# Mutating a nanobody against ribosomal protein uS11

The target is small ribosomal subunit protein uS11.

Target sequence: MAKDATRIRRRERKNIASGIAHVNSSFNNTTITITDAQGNAIAWSSAGTMGFKGSRKSTPYAAQVAAEDVAKKAQEHGMRTLEVEVAGPGSGRESALRALQAAGFTVTSIRDVTTIPHNGCRPRKRRRV

Starting nanobody, numbered sequentially along the chain: QLQLVESGGGLVQAGGSMRLSCAASGFTNINFMGWHRQAPGKQRELVAKILNEFARYDDSVKGRFTISRDNTKNTVYLQMNSLKVEDTAVYYCAALFRREDEPYTYWGQGTQVTVSS

A model of the two together, with the target as the first chain:
């Protein structure tokens, strides 16, 4: 039998009023994971699981659909408030954020946690003398 | 079937260093792996997590702790430097994975870290 400190249980709790949305936006997909403050999984979605394929998985619309799906799932647990962490260079991150807001979540903070410095770096001027 | 095995905990003096390890087996679709901790009388809180090359840290450990992953072994590490008495807690490894497109969190049994002054 399984040995575990905690049985695997995901969707039992209601009254989870706040959580964290982890939006990972790559060039070819957007995935969104929602957890509670302790890291327990609440909901997940992606452009791929919503049926988008190929180049359509990288569109802002596919990211919006994934965000709408994950929002519904989180709301079934009573969630109303999100902190949002966005990672990756993809074009879907803004659409996902707007869709979470449009679903009725109060977004209390937004953090760009991308470790690759592509949005905040000043361009370096190249010169050969 | 599913296992998370933590190791490396123990007693250490303030200012010291310690490295925790967590080996995952039986998982097929891991999204995140990471470390959480629970101090006496407190709720479990995030310490650090890693997805591919992206690492995220709680502000209280940023600059002191480093999370890393060995992709060939499905093992994550937490290097803890400049330890403080406030870091005393049970440290839990966690894996967030998917099964039939549903997300689950699997928790390890925990390892005690005690920082003495």
């Amino acid at each position: 039998m399984a040995k575990d400190a905690t049985r695997i249980r995901r969707r039992e709790r209601k009254n989870i009023a706040s959580g964290i949305a982890h939006v990972n936006s790559s060039f070819n997909n957007t995935t969104i994971t929602i957890t509670d403050a302790q890291g327990n999984a609440i909901a997940w979605s992606s452009a791929g699981t919503m049926g988008f394929k190929g180049s359509r998985k990288s569109t802002p619309y596919a990211a919006q659909v994934a965000a709408e799906d994950v929002a519904k799932k989180a709301q079934e647990h009573g969630m109303r408030t999100l902190e949002v962490e966005v990672a990756g260079p993809g074009s879907g991150r803004e659409s996902a954020l707007r869709a979470l807001q449009a679903a009725g979540f109060t977004v209390t903070s937004i953090r760009d946690v991308t470790t690759i410095p592509h949005n905040g770096c000043r361009p370096r001027k190249r010169r050969r003398v | 079937q599913l296992q998370l095995v933590e190791s490396g905990g123990g007693l250490v003096q303030a200012g010291g260093s310690m490295r925790l390890s967590c080996a995952a087996s039986g998982f097929t679709n891991i999204n995140f792996m990471g470390w959480h901790r629970q101090a006496p009388g407190k709720q479990r809180e995030l310490v650090a997590k890693i997805l591919n090359e992206f690492a995220r840290y709680d502000d209280s450990v940023k600059g002191r702790f480093t999370i890393s992953r060995d992709n060939t072994k499905n093992t994550v590490y937490l290097q803890m430097n400049s330890l403080k008495v406030e870091d005393t807690a049970v440290y839990y490894c966690a894996a967030l994975f998917r099964r039939e497109d549903e997300p689950y969190t699997y928790w390890g049994q925990g390892t005690q870290v005690t920082v003495s002054s």

All structures and changes in binding described here are computed, not measured.

## Trial 1: R98P

The binder's R98, in CDR3, rests against target W44. Would you expect R98P to help the binder engage?

Prediction: No, it should hinder engagement. No reliable bound structure emerges. Proline probably cannot replace arginine's long side chain against the tryptophan, and it may distort the loop.

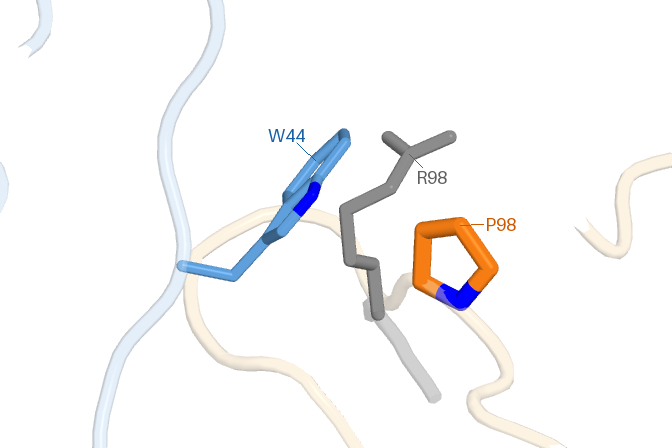
R98P beside target W44, with the old side chain gray, the new one orange and the target's residues blue. Here and below, any dashes link polar atoms that lie close in one sampled model; only those that persist from model to model count as bonds in the text.

## Trial 2: A55L

In CDR2, the binder's A55 only grazes target T115. Would A55L tighten or loosen the grip?

Prediction: Loosen it. The variant cannot be placed with confidence, so no contacts explain the loss. Leucine may be too bulky here.

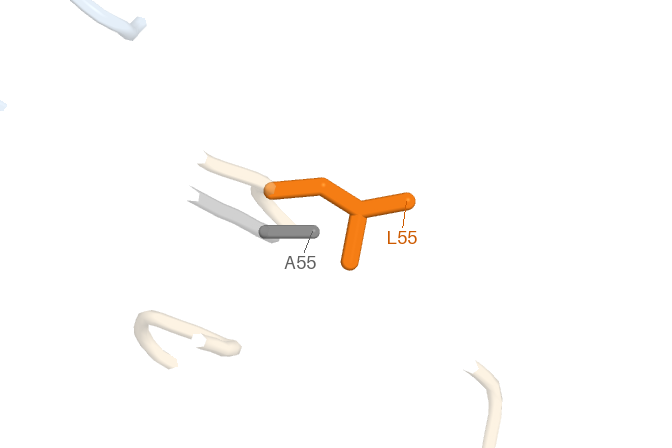
A55L, with no target residue near enough to draw.

## Trial 3: L51Y

The binder's L51, in CDR2, lies against N24 on a target strand. Is L51Y an upgrade over the best design so far?

Prediction: Yes, it's an upgrade, and it is carried forward. Y51 hydrogen-bonds to target E85 and touches A87, while binder R56 and K62 come close to target R111. The larger aromatic side chain probably covers this strand surface better.

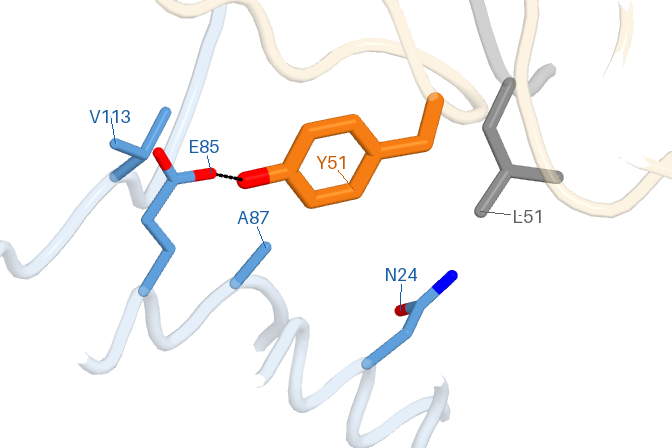
L51Y among target N24, E85, A87 and V113.

## Trial 4: R56Q

The binder's R56, in CDR2, forms a salt bridge with target E85 and lies against the like-charged R111. How would R56Q change the interaction?

Prediction: It would weaken it. Q56 touches target A87 and V113, the binder shifts, and its Y51 loses the hydrogen bond to target E85. The salt bridge seems to be worth more than any relief from repulsion.

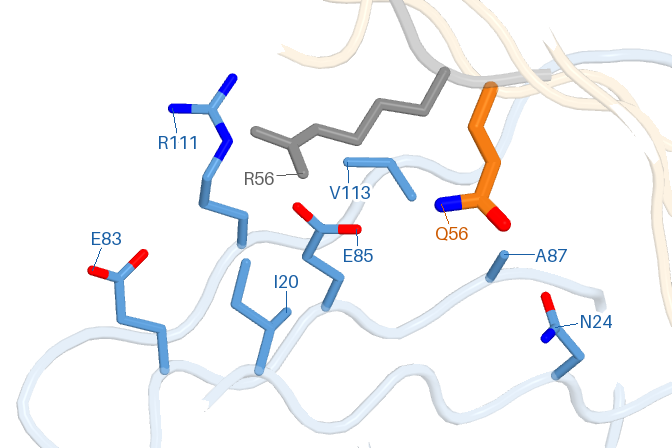
R56Q with target N24, E85, A87, R111 and V113.

## Trial 5: F54L

The binder's F54, in CDR2, covers target A87, G88, V113 and T114. Is F54L a good idea or a bad one?

Prediction: Neither, really. Binding should hold steady, and F54 stays. Leucine still reaches target A87 and T114, which suggests that a smaller hydrophobic group supplies most of the useful packing.

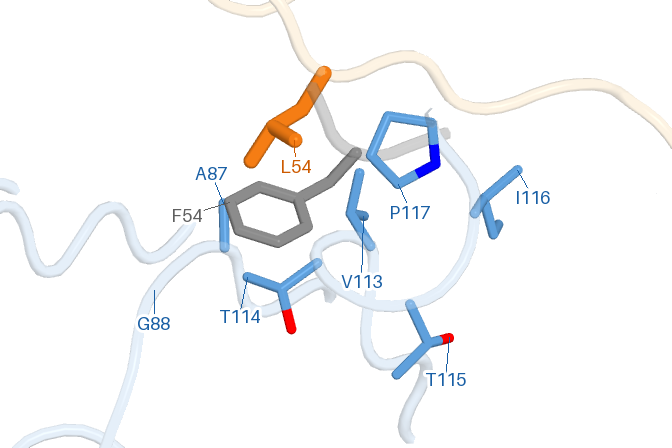
F54L with target A87, G88 and V113 through P117.

## Trial 6: R98A

Alanine would shorten the binder's R98, which leans on target W44, to a methyl group. Would you expect R98A to help engagement?

Prediction: No, it should hinder it. The bound arrangement is uncertain, but alanine presumably covers less of the tryptophan, and it has no positive charge to attract the ring's face.

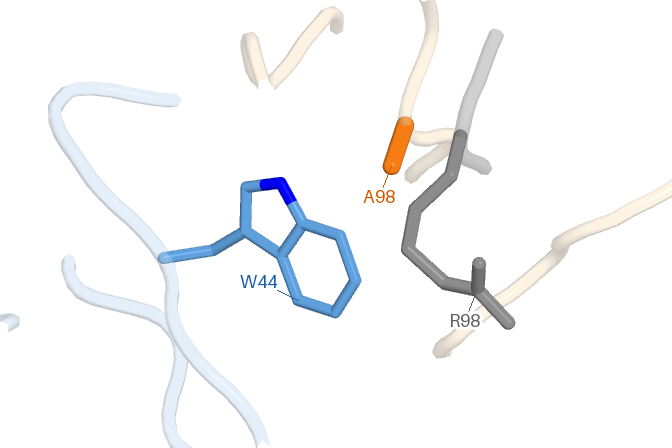
R98A next to target W44.

## Trial 7: P103N and Y104F

In the binder's CDR3, P103 sits against target A41, A43 and W44, and Y104 against target R10. Would P103N with Y104F tighten or loosen the grip?

Prediction: Loosen it considerably. No dependable complex results. Losing proline's rigid, nonpolar ring is a plausible cause, but the effects of the two mutations cannot be separated.

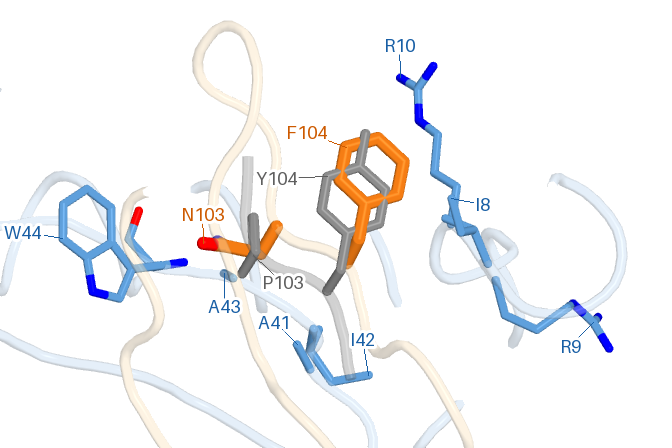
P103N and Y104F with target I8 through R10 and A41 through W44.

## Trial 8: N31Q and F54Y

The binder's N31, in CDR1, hydrogen-bonds to target T33, while its F54 covers target A87, G88, V113 and T114. Is N31Q with F54Y an upgrade over the best design so far?

Prediction: Yes, it's an upgrade, and both mutations are kept. Q31 hydrogen-bonds to target W44, Y54 trades target V113 for T115, and binder Y51 picks up V113. Longer reach at either position could explain the gain, so neither takes the credit alone.

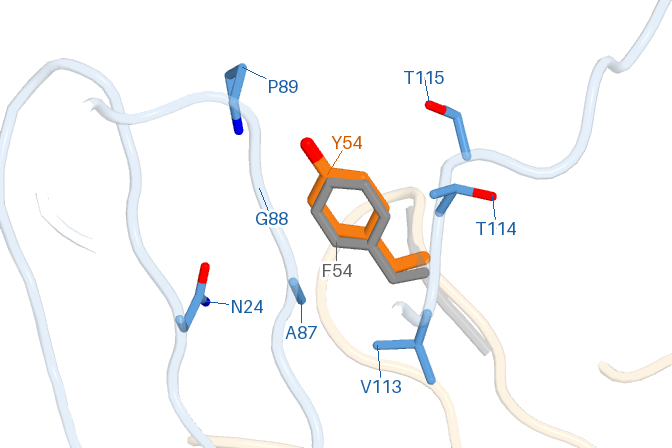
F54Y, one of the pair, with target A87 through P89 and V113 through T115.

## Trial 9: Y51K and T105A

The binder's Y51 hydrogen-bonds to target E85 and touches A87 and V113. Its T105, in CDR3, hydrogen-bonds to the backbone of target G39 and A41. How would Y51K with T105A change the interaction?

Prediction: It would weaken it greatly. The binder finds no convincing placement. Lysine lacks the aromatic face and alanine lacks threonine's hydroxyl, and either loss could be responsible.

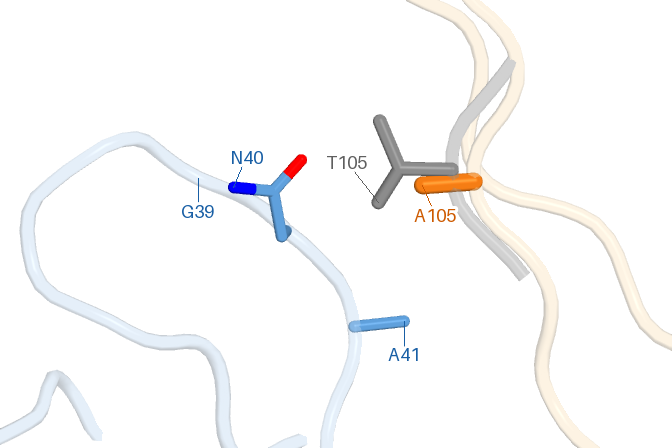
T105A, overlaid on the earlier design's bound position, with target G39, N40 and A41.

## Trial 10: Y54S

The binder's Y54 spans target A87, G88, T114 and T115. Is Y54S a good idea or a bad one for binding?

Prediction: A bad idea, as binding is expected to drop. S54 touches only target V113, and binder L96 loses contact with target A41. Serine is probably too small to bridge these two target loops.

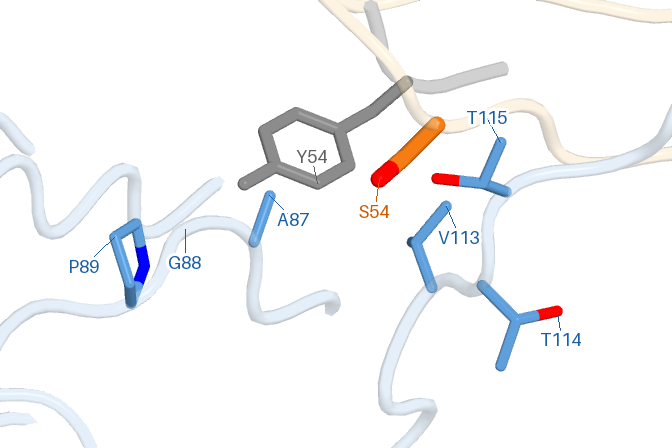
Y54S with target A87 through P89 and V113 through T115.

## Trial 11: K49N and Y54K

The binder's K49, in CDR2, hydrogen-bonds to target H22 and forms a salt bridge with E85. Its Y54 lies across target A87, G88, T114 and T115. Would you expect K49N with Y54K to help engagement?

Prediction: No, it should hinder it severely. The new contacts cannot be trusted. The pair removes both a charge partner for target E85 and a broad packing surface, and either may matter.

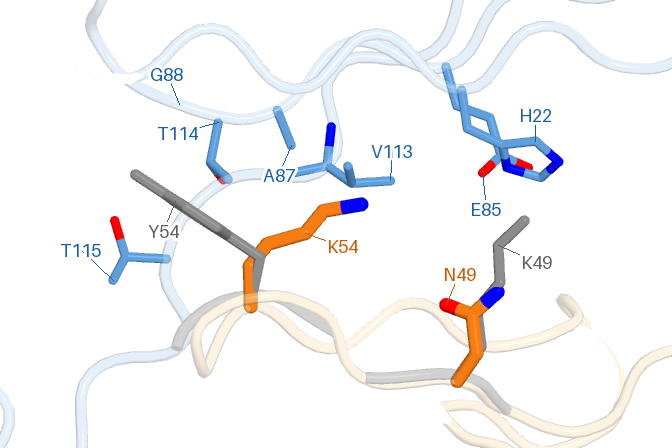
K49N and Y54K, overlaid on the earlier design's bound position, with target H22, E85, A87, G88 and V113 through T115.

## Trial 12: T105F

The binder's T105 touches target N40 and hydrogen-bonds to the backbone on either side of it. Would T105F tighten or loosen the grip?

Prediction: Loosen it sharply. No clear binding arrangement appears. A phenyl ring offers no hydroxyl for hydrogen bonding and probably crowds this target loop.

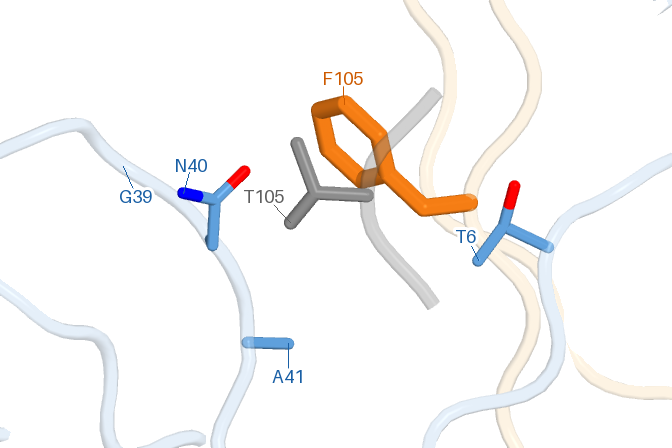
T105F with target T6, G39, N40 and A41.

## Trial 13: F32H

The binder's F32, in CDR1, rests on target H22. Is F32H an upgrade over the best design so far?

Prediction: No, it's a downgrade. H32 still meets target H22, and binder Q31 and L96 gain contacts with target T33 and T35, respectively, so the contacts do not explain the loss. A more polar ring may pack less favorably.

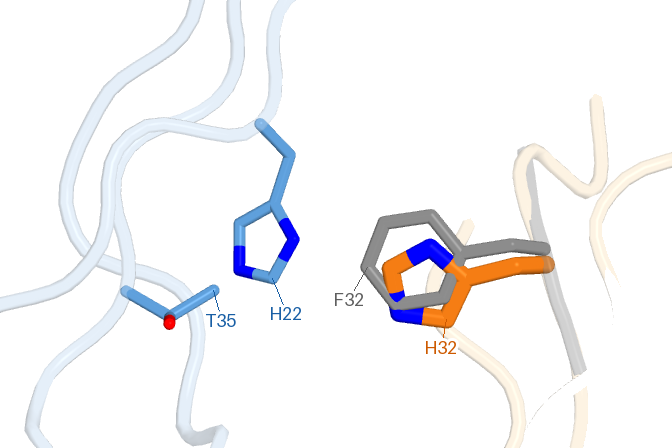
F32H with target H22 and T35.

## Trial 14: R98Y and Y104F

The binder's R98 lies against target W44, and its Y104 against target R10. How would R98Y with Y104F change the interaction?

Prediction: It would weaken it substantially. The modelled complex is too uncertain to read. Both mutations alter a pairing of arginine with an aromatic ring, and this trial alone cannot assign the blame.

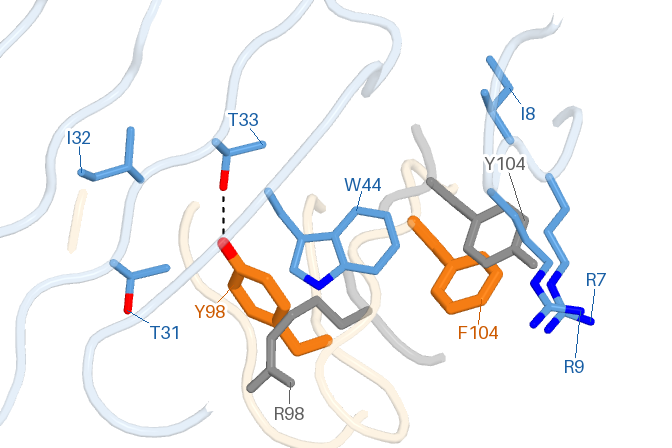
R98Y and Y104F with target R7 through R9, T31 through T33, and W44.

## Trial 15: R98Y

Here tyrosine replaces the binder's R98 against target W44 while binder Y104 stays. Is R98Y alone a good idea or a bad one?

Prediction: A bad idea, with a steep drop in computed binding. Y98 still touches target W44, so contact alone is not enough. Arginine's charge or flexibility may be what counts, and this mutation could account for the previous result by itself.

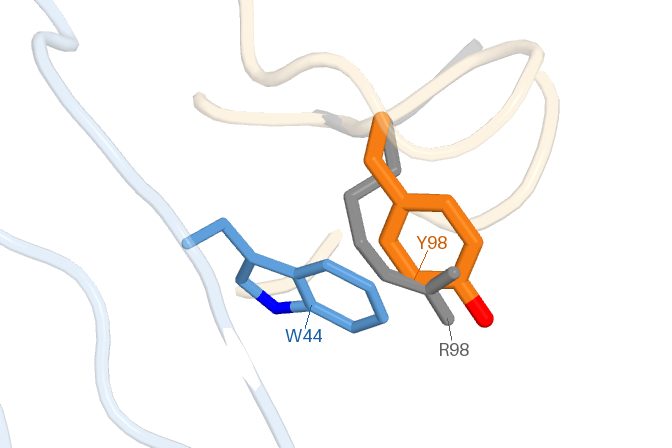
R98Y beside target W44.

## Trial 16: K49A

The binder's K49 links target H22 and E85 through a hydrogen bond and a salt bridge. Would you expect K49A to help engagement?

Prediction: No, it should hinder it badly. The variant has no well-defined position on the target. Alanine can make neither interaction, which suggests that lysine anchors the binder to these strands.

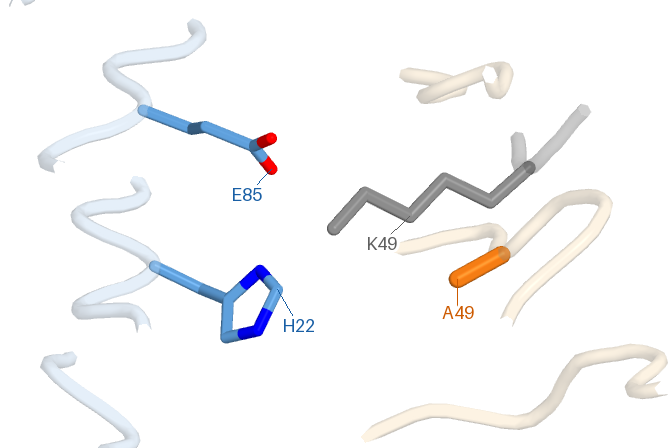
K49A with target H22 and E85.

## Trial 17: Y51W

The binder's Y51 hydrogen-bonds to target E85 and lies over A87 and V113. Would Y51W tighten or loosen the grip?

Prediction: Tighten it, and the mutation is kept. W51 gives up the hydrogen bond but stays on target A87 and V113. Binder Q31 gains a hydrogen bond to target T33, and binder Y104 meets target R7. Broad aromatic coverage apparently matters more here than the hydroxyl.

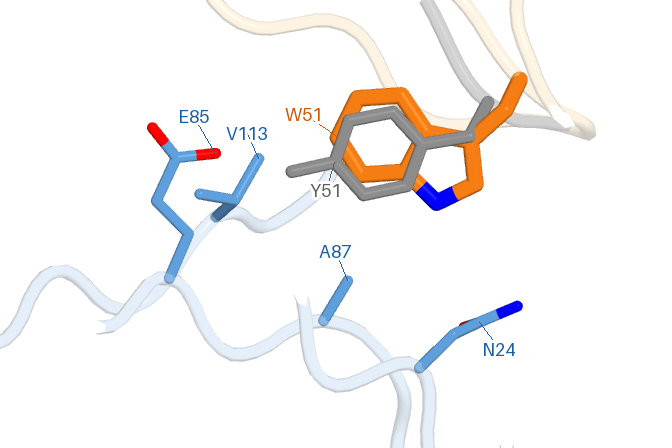
Y51W among target N24, E85, A87 and V113.

## Trial 18: R98A

In the binder that now carries Q31, W51 and Y54, R98 still rests on target W44. Is R98A an upgrade in this setting?

Prediction: No, it's a large downgrade. A98 keeps contact with target W44, but binder Q31 loses its hydrogen bond to target T33 and binder Y54 leaves target T115. Added packing by binder Q31 and K49 does not compensate. Arginine may help seat the wider interface.

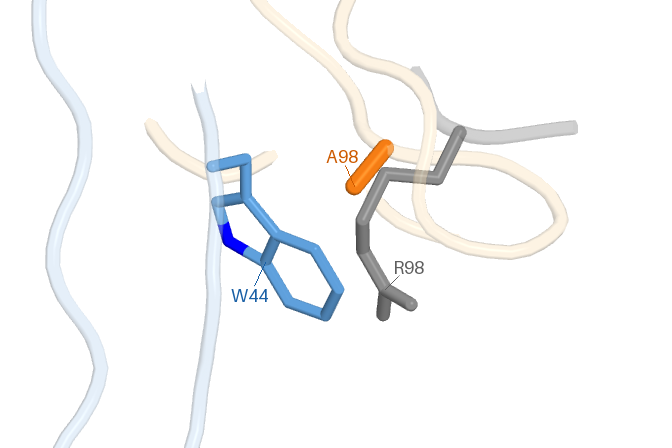
R98A with target W44.

## The final design

The best design overall comes from trial 17 and differs from the start by N31Q, L51W and F54Y. Its predicted binding is far better than the start's, with moderate confidence in the modelled interface.

Final sequence: QLQLVESGGGLVQAGGSMRLSCAASGFTNIQFMGWHRQAPGKQRELVAKIWNEYARYDDSVKGRFTISRDNTKNTVYLQMNSLKVEDTAVYYCAALFRREDEPYTYWGQGTQVTVSS

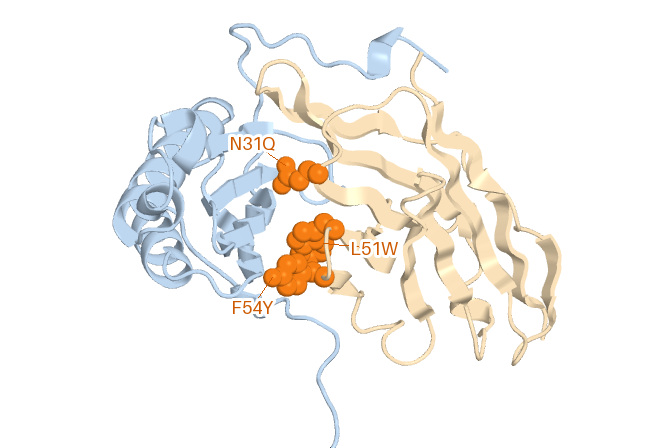
The final complex, with the target pale blue, the binder pale orange and the side chains that differ from the start as orange spheres.

## What this target wants from a binder

The predictions favor broad side chains over the target patch around A87, G88 and V113 through T115. At binder position 51, tryptophan leads tyrosine, which leads leucine. Position 54 accepts phenylalanine, leucine or tyrosine, though tyrosine's gain appears only together with Q31.

Positive charge is favored at binder K49 and R56, facing target E85, and binder F32 suits target H22 better than histidine does. In CDR3, arginine at 98 outperforms proline, alanine and tyrosine against target W44, while the small, polar T105 fits the backbone of target G39 and A41. Binder P103 and Y104 are worth keeping, although neither is tested alone.

The predictions disfavor removing those positive charges, shrinking binder position 54 to serine, or adding bulk at 55 or 105.